Student: The target is an Imm33-like domain-containing protein: MQNAARTLPNARQKQTCDKYQLPQHPPEDMVAIALDTLQSSPIYGTRIALPENGTISWFIHCGEHSSESGFYQALHTCHLEDTLPEVVPYLFLPEGTKFIIDRAGYEDVWTDETE

The starting minibinder, 67 residues long, is: RRNRPFTAYERRRIRFLRDMLELLGKAIQKVRDEYPGGDEPEDWRNINRGAIVLYRILKAHYERYLQ

Computed backbone of the complex, before any changes:
């Protein structure tokens, strides 16, 4: 159901944007996620500006996968609460944001410099 | 120009960029190999559009660290 996309952040999402002094940007209905990587750490995310006619801005994977099969698949953003809840607080971070987090409290959030 | 060793944070970010470039390259190549006529399913098309943009952005960033 497309109405599962949120236009308003929850408290943790708001807190994350405030912590990094970044604007709140609602996520799209879908993310790209390498579902076969979810048992690994750290957890990586990056958000692009949507290309023309694009519907996916978040790209998420876990661990180091230079040698293994890992392919992005589309997942409804609302399914992240069950699938990889650790990223949910970061979903309202704006385009250009990257994060590296783990399940033990490590957090690195930054944005790209413009050319 | 850069005169100092990378911090632990910077090294993790570099590793992330390198791994992302490999993963994005695989995603782009998979669509190209499996759907050479441009008839891929909508989900794959949307991922591919984003993957191409992100690959270019991250490659530029990764190369900046190599300077």
């Amino acid at each position: 159901m497309q109405n599962a996309a949120r236009t308003l952040p929850n408290a943790r999402q708001k807190q994350t944007c405030d912590k990094y002094q970044l604007p709140q940007h609602p996520p799209e209905d879908m993310v790209a996620i390498a579902l076969d990587t979810l048992q690994s750490s750290p957890i990586y995310g990056t958000r692009i500006a949507l290309p023309e006619n694009g519907t996916i801005s978040w790209f998420i994977h876990c661990g180091e996968h230079s040698s293994e099969s890992g392919f992005y698949q589309a997942l409804h953003t609302c399914h992240l609460e069950d699938t990889l809840p650790e990223v949910v607080p970061y979903l309202f971070l704006p385009e250009g944001t990257k994060f590296i987090i783990d399940r033990a409290g490590y957090e690195d959030v930054w944005t790209d410099e413009t050319e | 120009r850069r005169n100092r060793p990378f911090t632990a944070y910077e090294r993790r970010r570099i590793r992330f960029l390198r791994d992302m470039l490999e993963l994005l390259g695989k995603a782009i190549q998979k669509v190209r190999d499996e759907y050479p006529g441009g008839d891929e399913p909508e989900d794959w098309r949307n991922i591919n559009r984003g993957a191409i943009v992100l690959y270019r952005i991250l490659k530029a960033h990764y190369e900046r660290y190599l300077q």

Where do they meet?

Tutor: Two binder helices lie across the target's strands and loops. Helix 1 reaches target Tyr44, Asp108, Trp110 and the loop around Ser66; helix 2 covers target Ile48, Phe59, Ala74 and Lys98. Every structure and outcome in this ranked series of variants is computed, with no experiment behind it.

Student: Is complex formation favoured or disfavoured by the binder swap His61Glu?

Tutor: Favoured, in the prediction, so this candidate becomes the running best. In helix 2, the histidine hydrogen-bonds to target Asp112. Glutamate instead forms a salt bridge with target Lys98 and a hydrogen bond to Trp110, while binder Arg64 pairs with Asp112. These gains probably outweigh having two negative side chains close together.

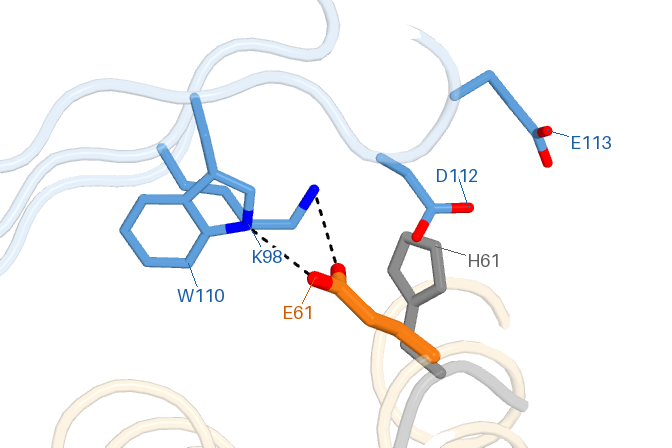
His61Glu near target Lys98, Trp110 and Asp112, with the old side chain gray, the new one orange and target residues blue. The close-ups each come from a single predicted structure, whose polar contacts are dashed; the text goes by what most predictions agree on, which may be fewer bonds.

Student: What happens to binding with Met20Ala, Ala51Leu and Arg64His?

Tutor: It is predicted to get far weaker, with no reliable bound arrangement. Binder Met20 and Ala51 only graze the target, whereas Arg64 pairs with target Asp112. Losing that charge may matter, but the swaps can't be separated.

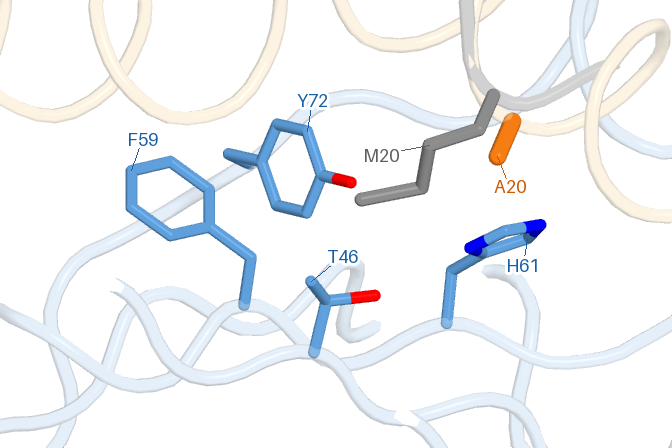
Met20Ala overlaid on the earlier pose, near target Thr46, Phe59, His61 and Tyr72.

Student: True or false: the Leu23Pro candidate binds less tightly than the running best.

Tutor: False; it is predicted to bind more tightly, and the swap is kept. Leucine in helix 1 touches target His61, Ser67, Gly70 and Tyr72. Proline sits against the target's His65, Ser66 and Ser67, and binder Met20 and Leu24 also reach His65. Proline usually strains a helix, but its compact ring may suit this loop.

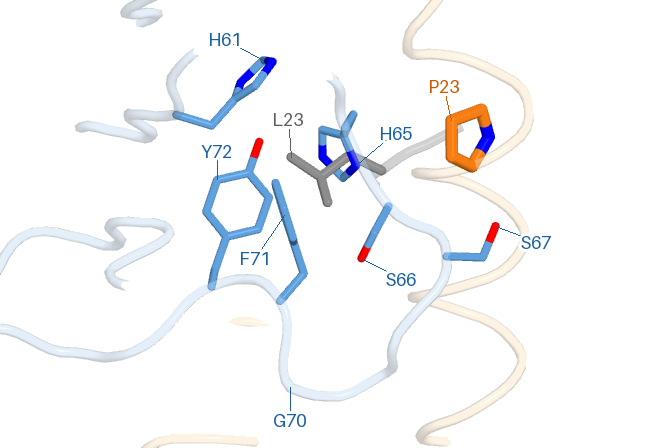
Leu23Pro beside target His61, His65, Ser66, Ser67 and Tyr72.

Student: Could Arg13Asn, Phe16Val and Ala27Gly give the binder a tighter hold?

Tutor: No, the modelled hold is looser. Asparagine loses arginine's salt bridge to target Asp108, valine keeps target Tyr44 but misses Ile100, and glycine hardly reaches target Ser67. All three shrink helix 1 side chains, and any could contribute.

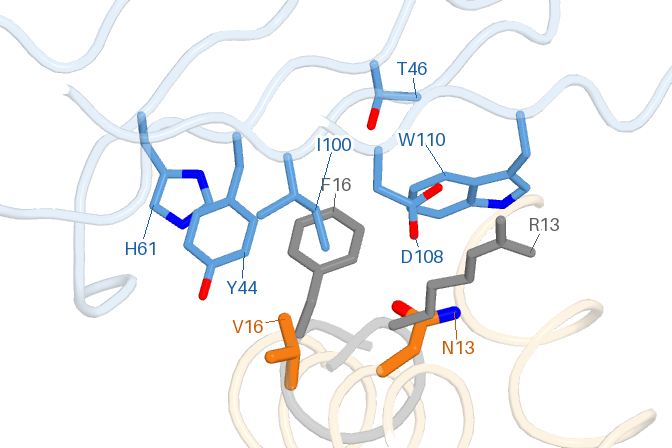
Phe16Val and Arg13Asn with target Tyr44, Ile100, Asp108 and Trp110.

Student: Do Pro23Glu, Lys30Arg and Gly50Asn favour or disfavour the complex?

Tutor: They strongly disfavour it, by prediction. Binder Glu23 and Arg30 add hydrogen bonds to target Ser67, and Asn50 meets target Ile48, Pro51 and Phe59, which glycine only skims. Some packing disappears elsewhere, but the contacts don't explain so large a drop.

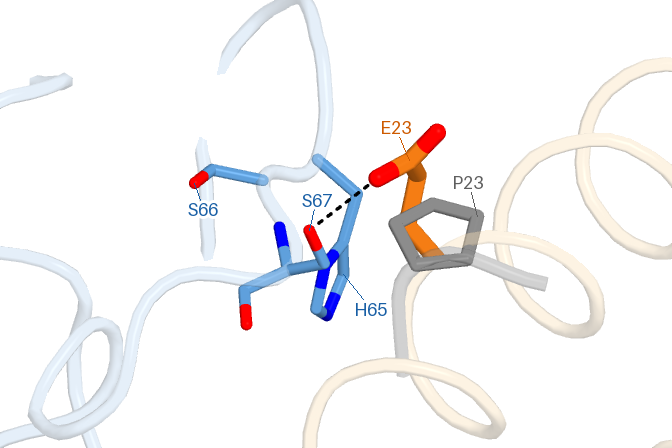
Pro23Glu against target His65, Ser66 and Ser67.

Student: What happens if we go with Leu58Pro?

Tutor: Predicted binding gets much weaker, and the binder's placement becomes uncertain. Leucine rests against target Lys98. Proline lacks the backbone hydrogen that helices use for bonding, so it may distort helix 2 as well as remove that packing.

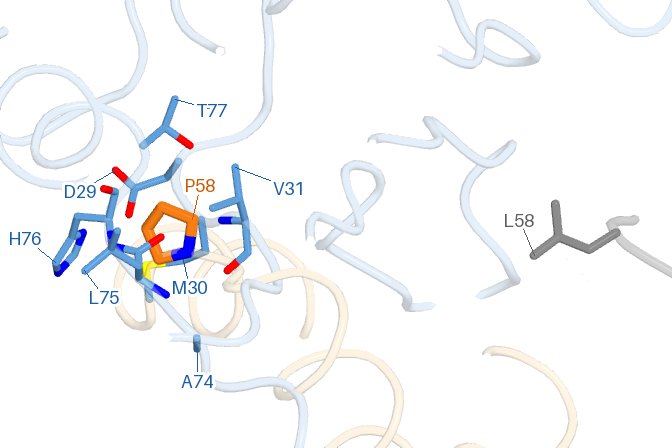
Leu58Pro overlaid on the earlier pose, with target Asp29, Met30, Val31 and Ala74 to Thr77.

Student: True or false: Tyr9Arg makes binding less tight.

Tutor: False; computed binding is roughly equal, and the running best stays. Tyrosine in helix 1 touches target Tyr106 and Asp108. Arginine keeps only Asp108, without a salt bridge, suggesting that the aromatic contact is dispensable.

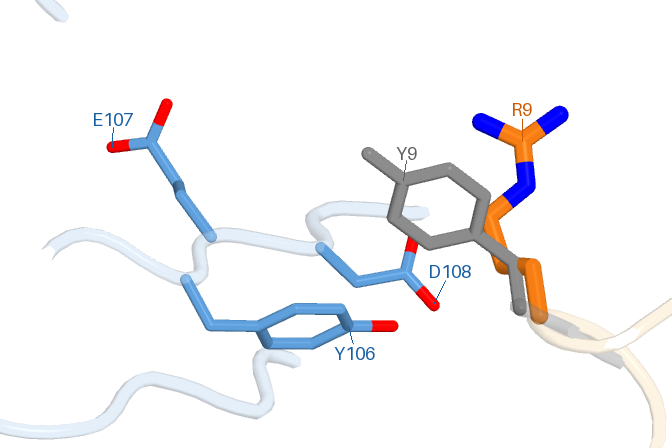
Tyr9Arg near target Tyr106, Glu107 and Asp108.

Student: Could Ile47Thr, Arg49Glu and Val53Ala tighten the hold?

Tutor: No, a looser hold is expected. Isoleucine spans target Ala32, Tyr72, Gln73 and Ala74, while threonine keeps only Ala74. Glutamate loses arginine's hydrogen bond to the target's Asn53 backbone, and alanine scarcely reaches valine's partners, target Ile48 and Pro51. Helix 2 seems to lose grip at several points.

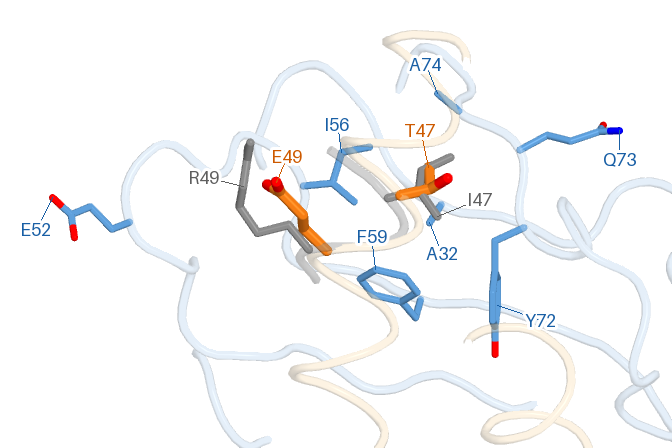
Ile47Thr and Arg49Glu with target Ala32, Glu52, Tyr72, Gln73 and Ala74.

Student: Is complex formation favoured or disfavoured by Pro23Ser?

Tutor: Disfavoured, the prediction says. Serine touches the same target loop residues as proline and adds a hydrogen bond to His65, yet binder Lys30 loses packing against target Ser67 and Ser69. Proline's shape may matter more than an extra polar contact.

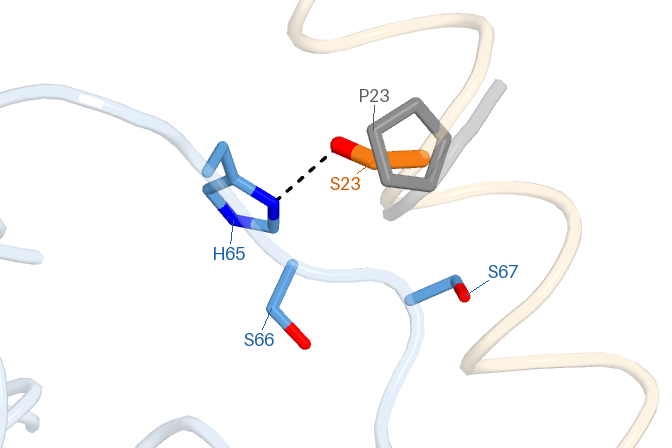
Pro23Ser beside target His65, Ser66 and Ser67.

Student: What do Pro23Thr, Asn46Gln and Arg49Asn do to binding?

Tutor: It gets weaker in the model. Threonine largely leaves the target's Ser66 loop, and binder Met20 and Leu24 lose target His65. Binder Asn49 drops arginine's bond to the target's Asn53 backbone. Glutamine picks up that backbone and target Gly54, apparently without making up the difference.

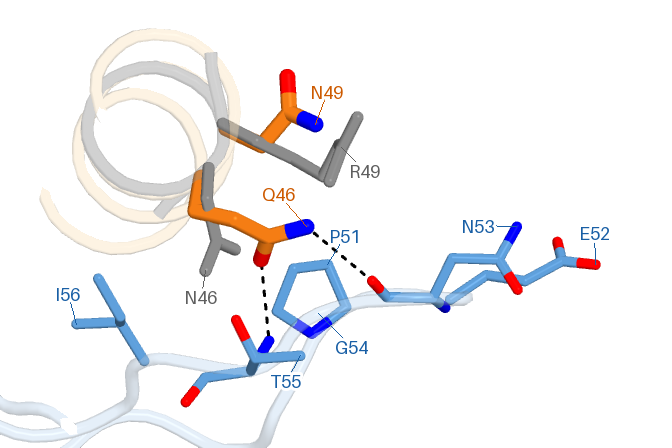
Asn46Gln and Arg49Asn along the target loop from Pro51 to Ile56.

Student: True or false: the Lys30Phe candidate binds less tightly than the running best.

Tutor: True, as predicted. Lysine in helix 1 hydrogen-bonds to the target's Ser67 backbone and lies against Ser67 and Ser69. Phenylalanine retains only Ser69. Its ring cannot donate that bond, so it probably suits this polar loop less well.

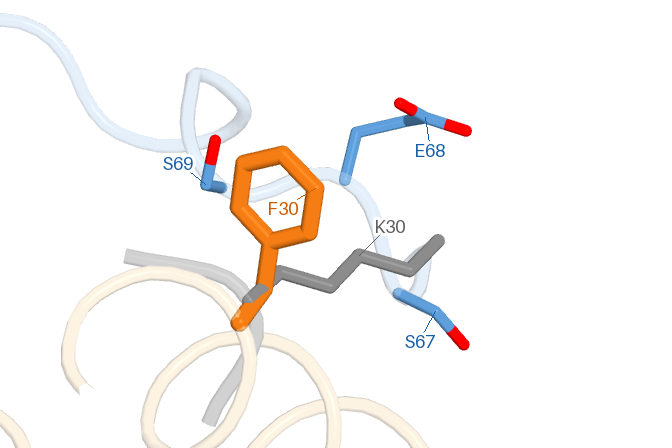
Lys30Phe near target Ser67, Glu68 and Ser69.

Student: Could Tyr9Gln, Pro23Gln and Leu24Ile give a tighter hold?

Tutor: No, the computed hold is looser. Binder Gln9 loses target Tyr106 but hydrogen-bonds to Asp108, Gln23 adds a bond to the target's Ser67 backbone, and Ile24 keeps target His65. Meanwhile binder Lys30 and Glu34 lose target Ser69. Removing proline may contribute, though it isn't isolated here.

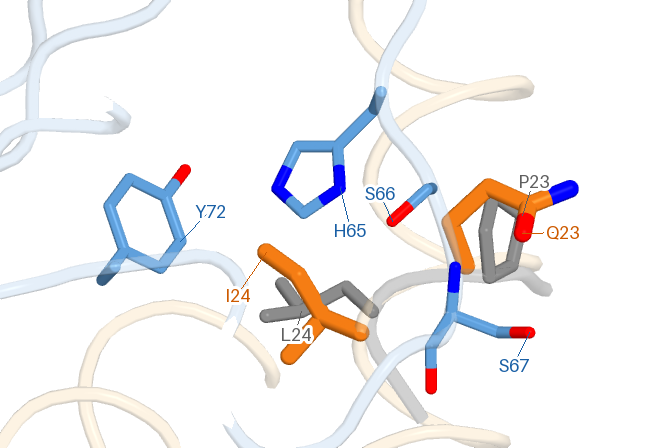
Pro23Gln and Leu24Ile with target His65, Ser66, Ser67 and Tyr72.

Student: Is the complex favoured or disfavoured by Phe16Ser, Ile47Trp and Glu61Pro?

Tutor: Heavily disfavoured in the prediction, which offers no trustworthy docking. The swaps remove a ring from target Tyr44 and Ile100, add bulk by target Ala74, and replace target Lys98's salt-bridge partner with a potential helix breaker. Any could be costly.

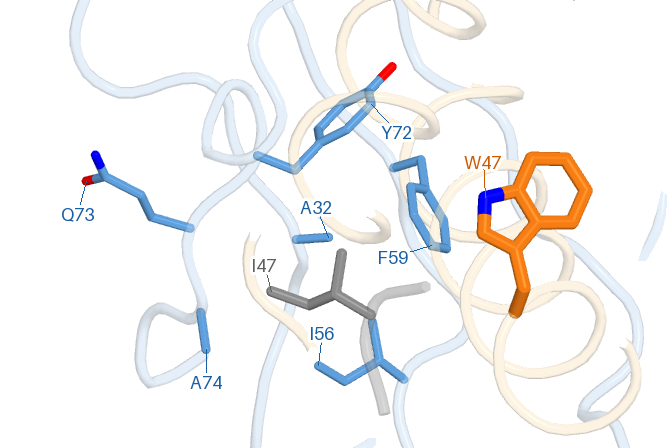
Ile47Trp overlaid on the earlier pose, near target Ala32, Tyr72, Gln73 and Ala74.

Student: What happens to binding with Arg13Ile?

Tutor: It is expected to get far weaker, and no dependable complex emerges. Arginine pairs with target Asp108 and lies against Trp110. Isoleucine has neither its charge nor its reach, and this single swap suggests that the arginine is an anchor.

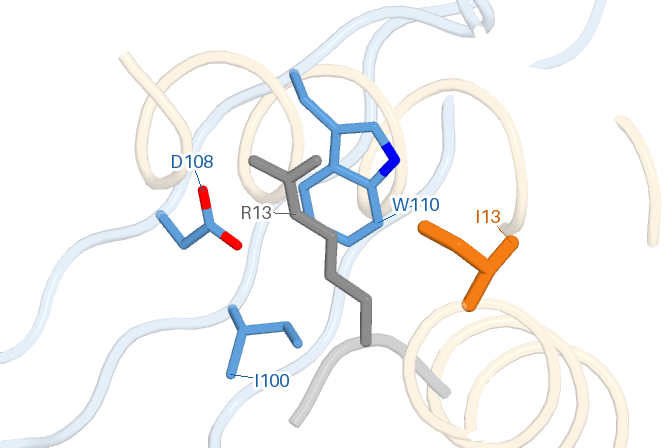
Arg13Ile overlaid on the earlier pose, near target Ile100, Asp108 and Trp110.

Student: True or false: Tyr9Phe, Arg13Trp and Ala51Phe together bind less tightly.

Tutor: True, far less tightly by prediction, with too uncertain a placement to read new contacts. Tryptophan cannot replace arginine's salt bridge to target Asp108. Binder Phe51 might also crowd target Phe59, while Phe9 removes just a hydroxyl. Their shares are unknown.

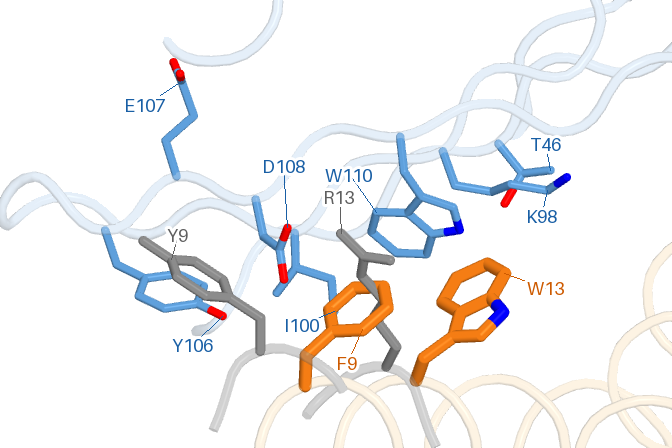
Arg13Trp and Tyr9Phe overlaid on the earlier pose, with target Tyr106, Asp108 and Trp110.

Student: Could Phe16Ser, Met20Ser and Arg64Asn strengthen the hold?

Tutor: No, the predicted hold loosens. Binder Ser16 keeps target Tyr44 but loses Ile100, and binder Ser20 keeps target His65 but loses His61. Asparagine gives up arginine's links to target Asp112 and Thr114. Both reduced packing and lost charge pairing plausibly count.

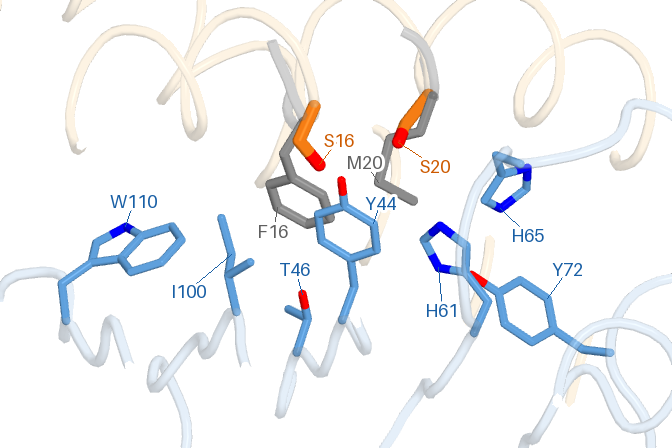
Phe16Ser and Met20Ser with target Tyr44, His61, His65 and Ile100.

Student: Is complex formation favoured or disfavoured by Tyr9Arg, Trp44Leu and Asn46Gln?

Tutor: Favoured, as modelled, and all three are carried forward. Binder Arg9 now forms a salt bridge with target Asp108 and bonds to the Glu107 backbone. Leucine mostly gives up tryptophan's contact with target Ser69 and Gly70. Glutamine keeps asparagine's partners, target Thr55 and Ile56, and extends to Asn53 and Gly54. No swap earns sole credit: Tyr9Arg alone changes little, and Asn46Gln also appears in a lower-ranked candidate.

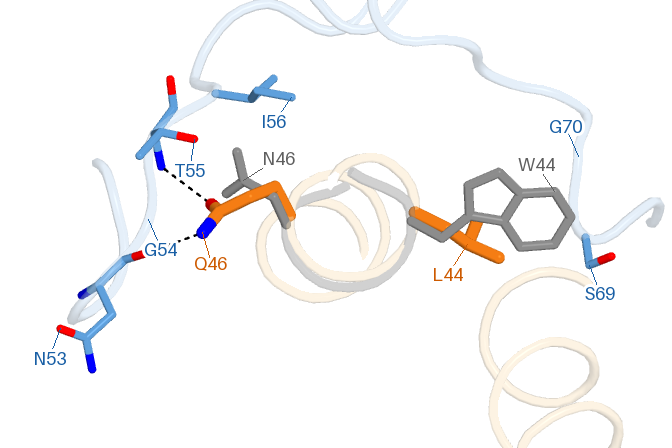
Asn46Gln and Trp44Leu with target Asn53 to Ile56, Ser69 and Gly70.

Student: Which candidate ranks highest overall?

Tutor: That one, combining Tyr9Arg, Leu23Pro, Trp44Leu, Asn46Gln and His61Glu. It is predicted to bind far better than the start, with a confidently modelled interface. Its sequence is: RRNRPFTARERRRIRFLRDMLEPLGKAIQKVRDEYPGGDEPEDLRQINRGAIVLYRILKAEYERYLQ

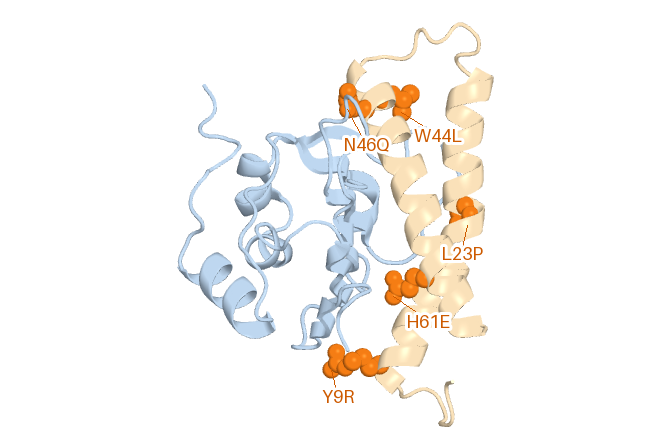
The whole final complex, with the target pale blue, the binder pale orange and side chains that differ from the start as orange spheres.

Student: So what does this target want from a binder?

Tutor: On helix 1, the predictions favour Arg13 against target Asp108 and Trp110, with compact Pro23 and hydrogen-bonding Lys30 along the target's serine-rich loop. On helix 2, they favour acidic Glu61 beside target Lys98. Single swaps support each of these.

Combined swaps give softer support for hydrophobic side chains at binder Phe16, Met20, Ile47 and Val53, long hydrogen-bond donors at 46 and 49 for the target's Asn53 loop, and Arg64 for target Asp112. Binder positions 50 and 51 may be best left small.

The predictions argue against removing the charge at binder position 13, or placing phenylalanine at 30 or proline at 58. They also discourage trading binder Pro23 for extra hydrogen bonds, since fit to that loop appears to count for more.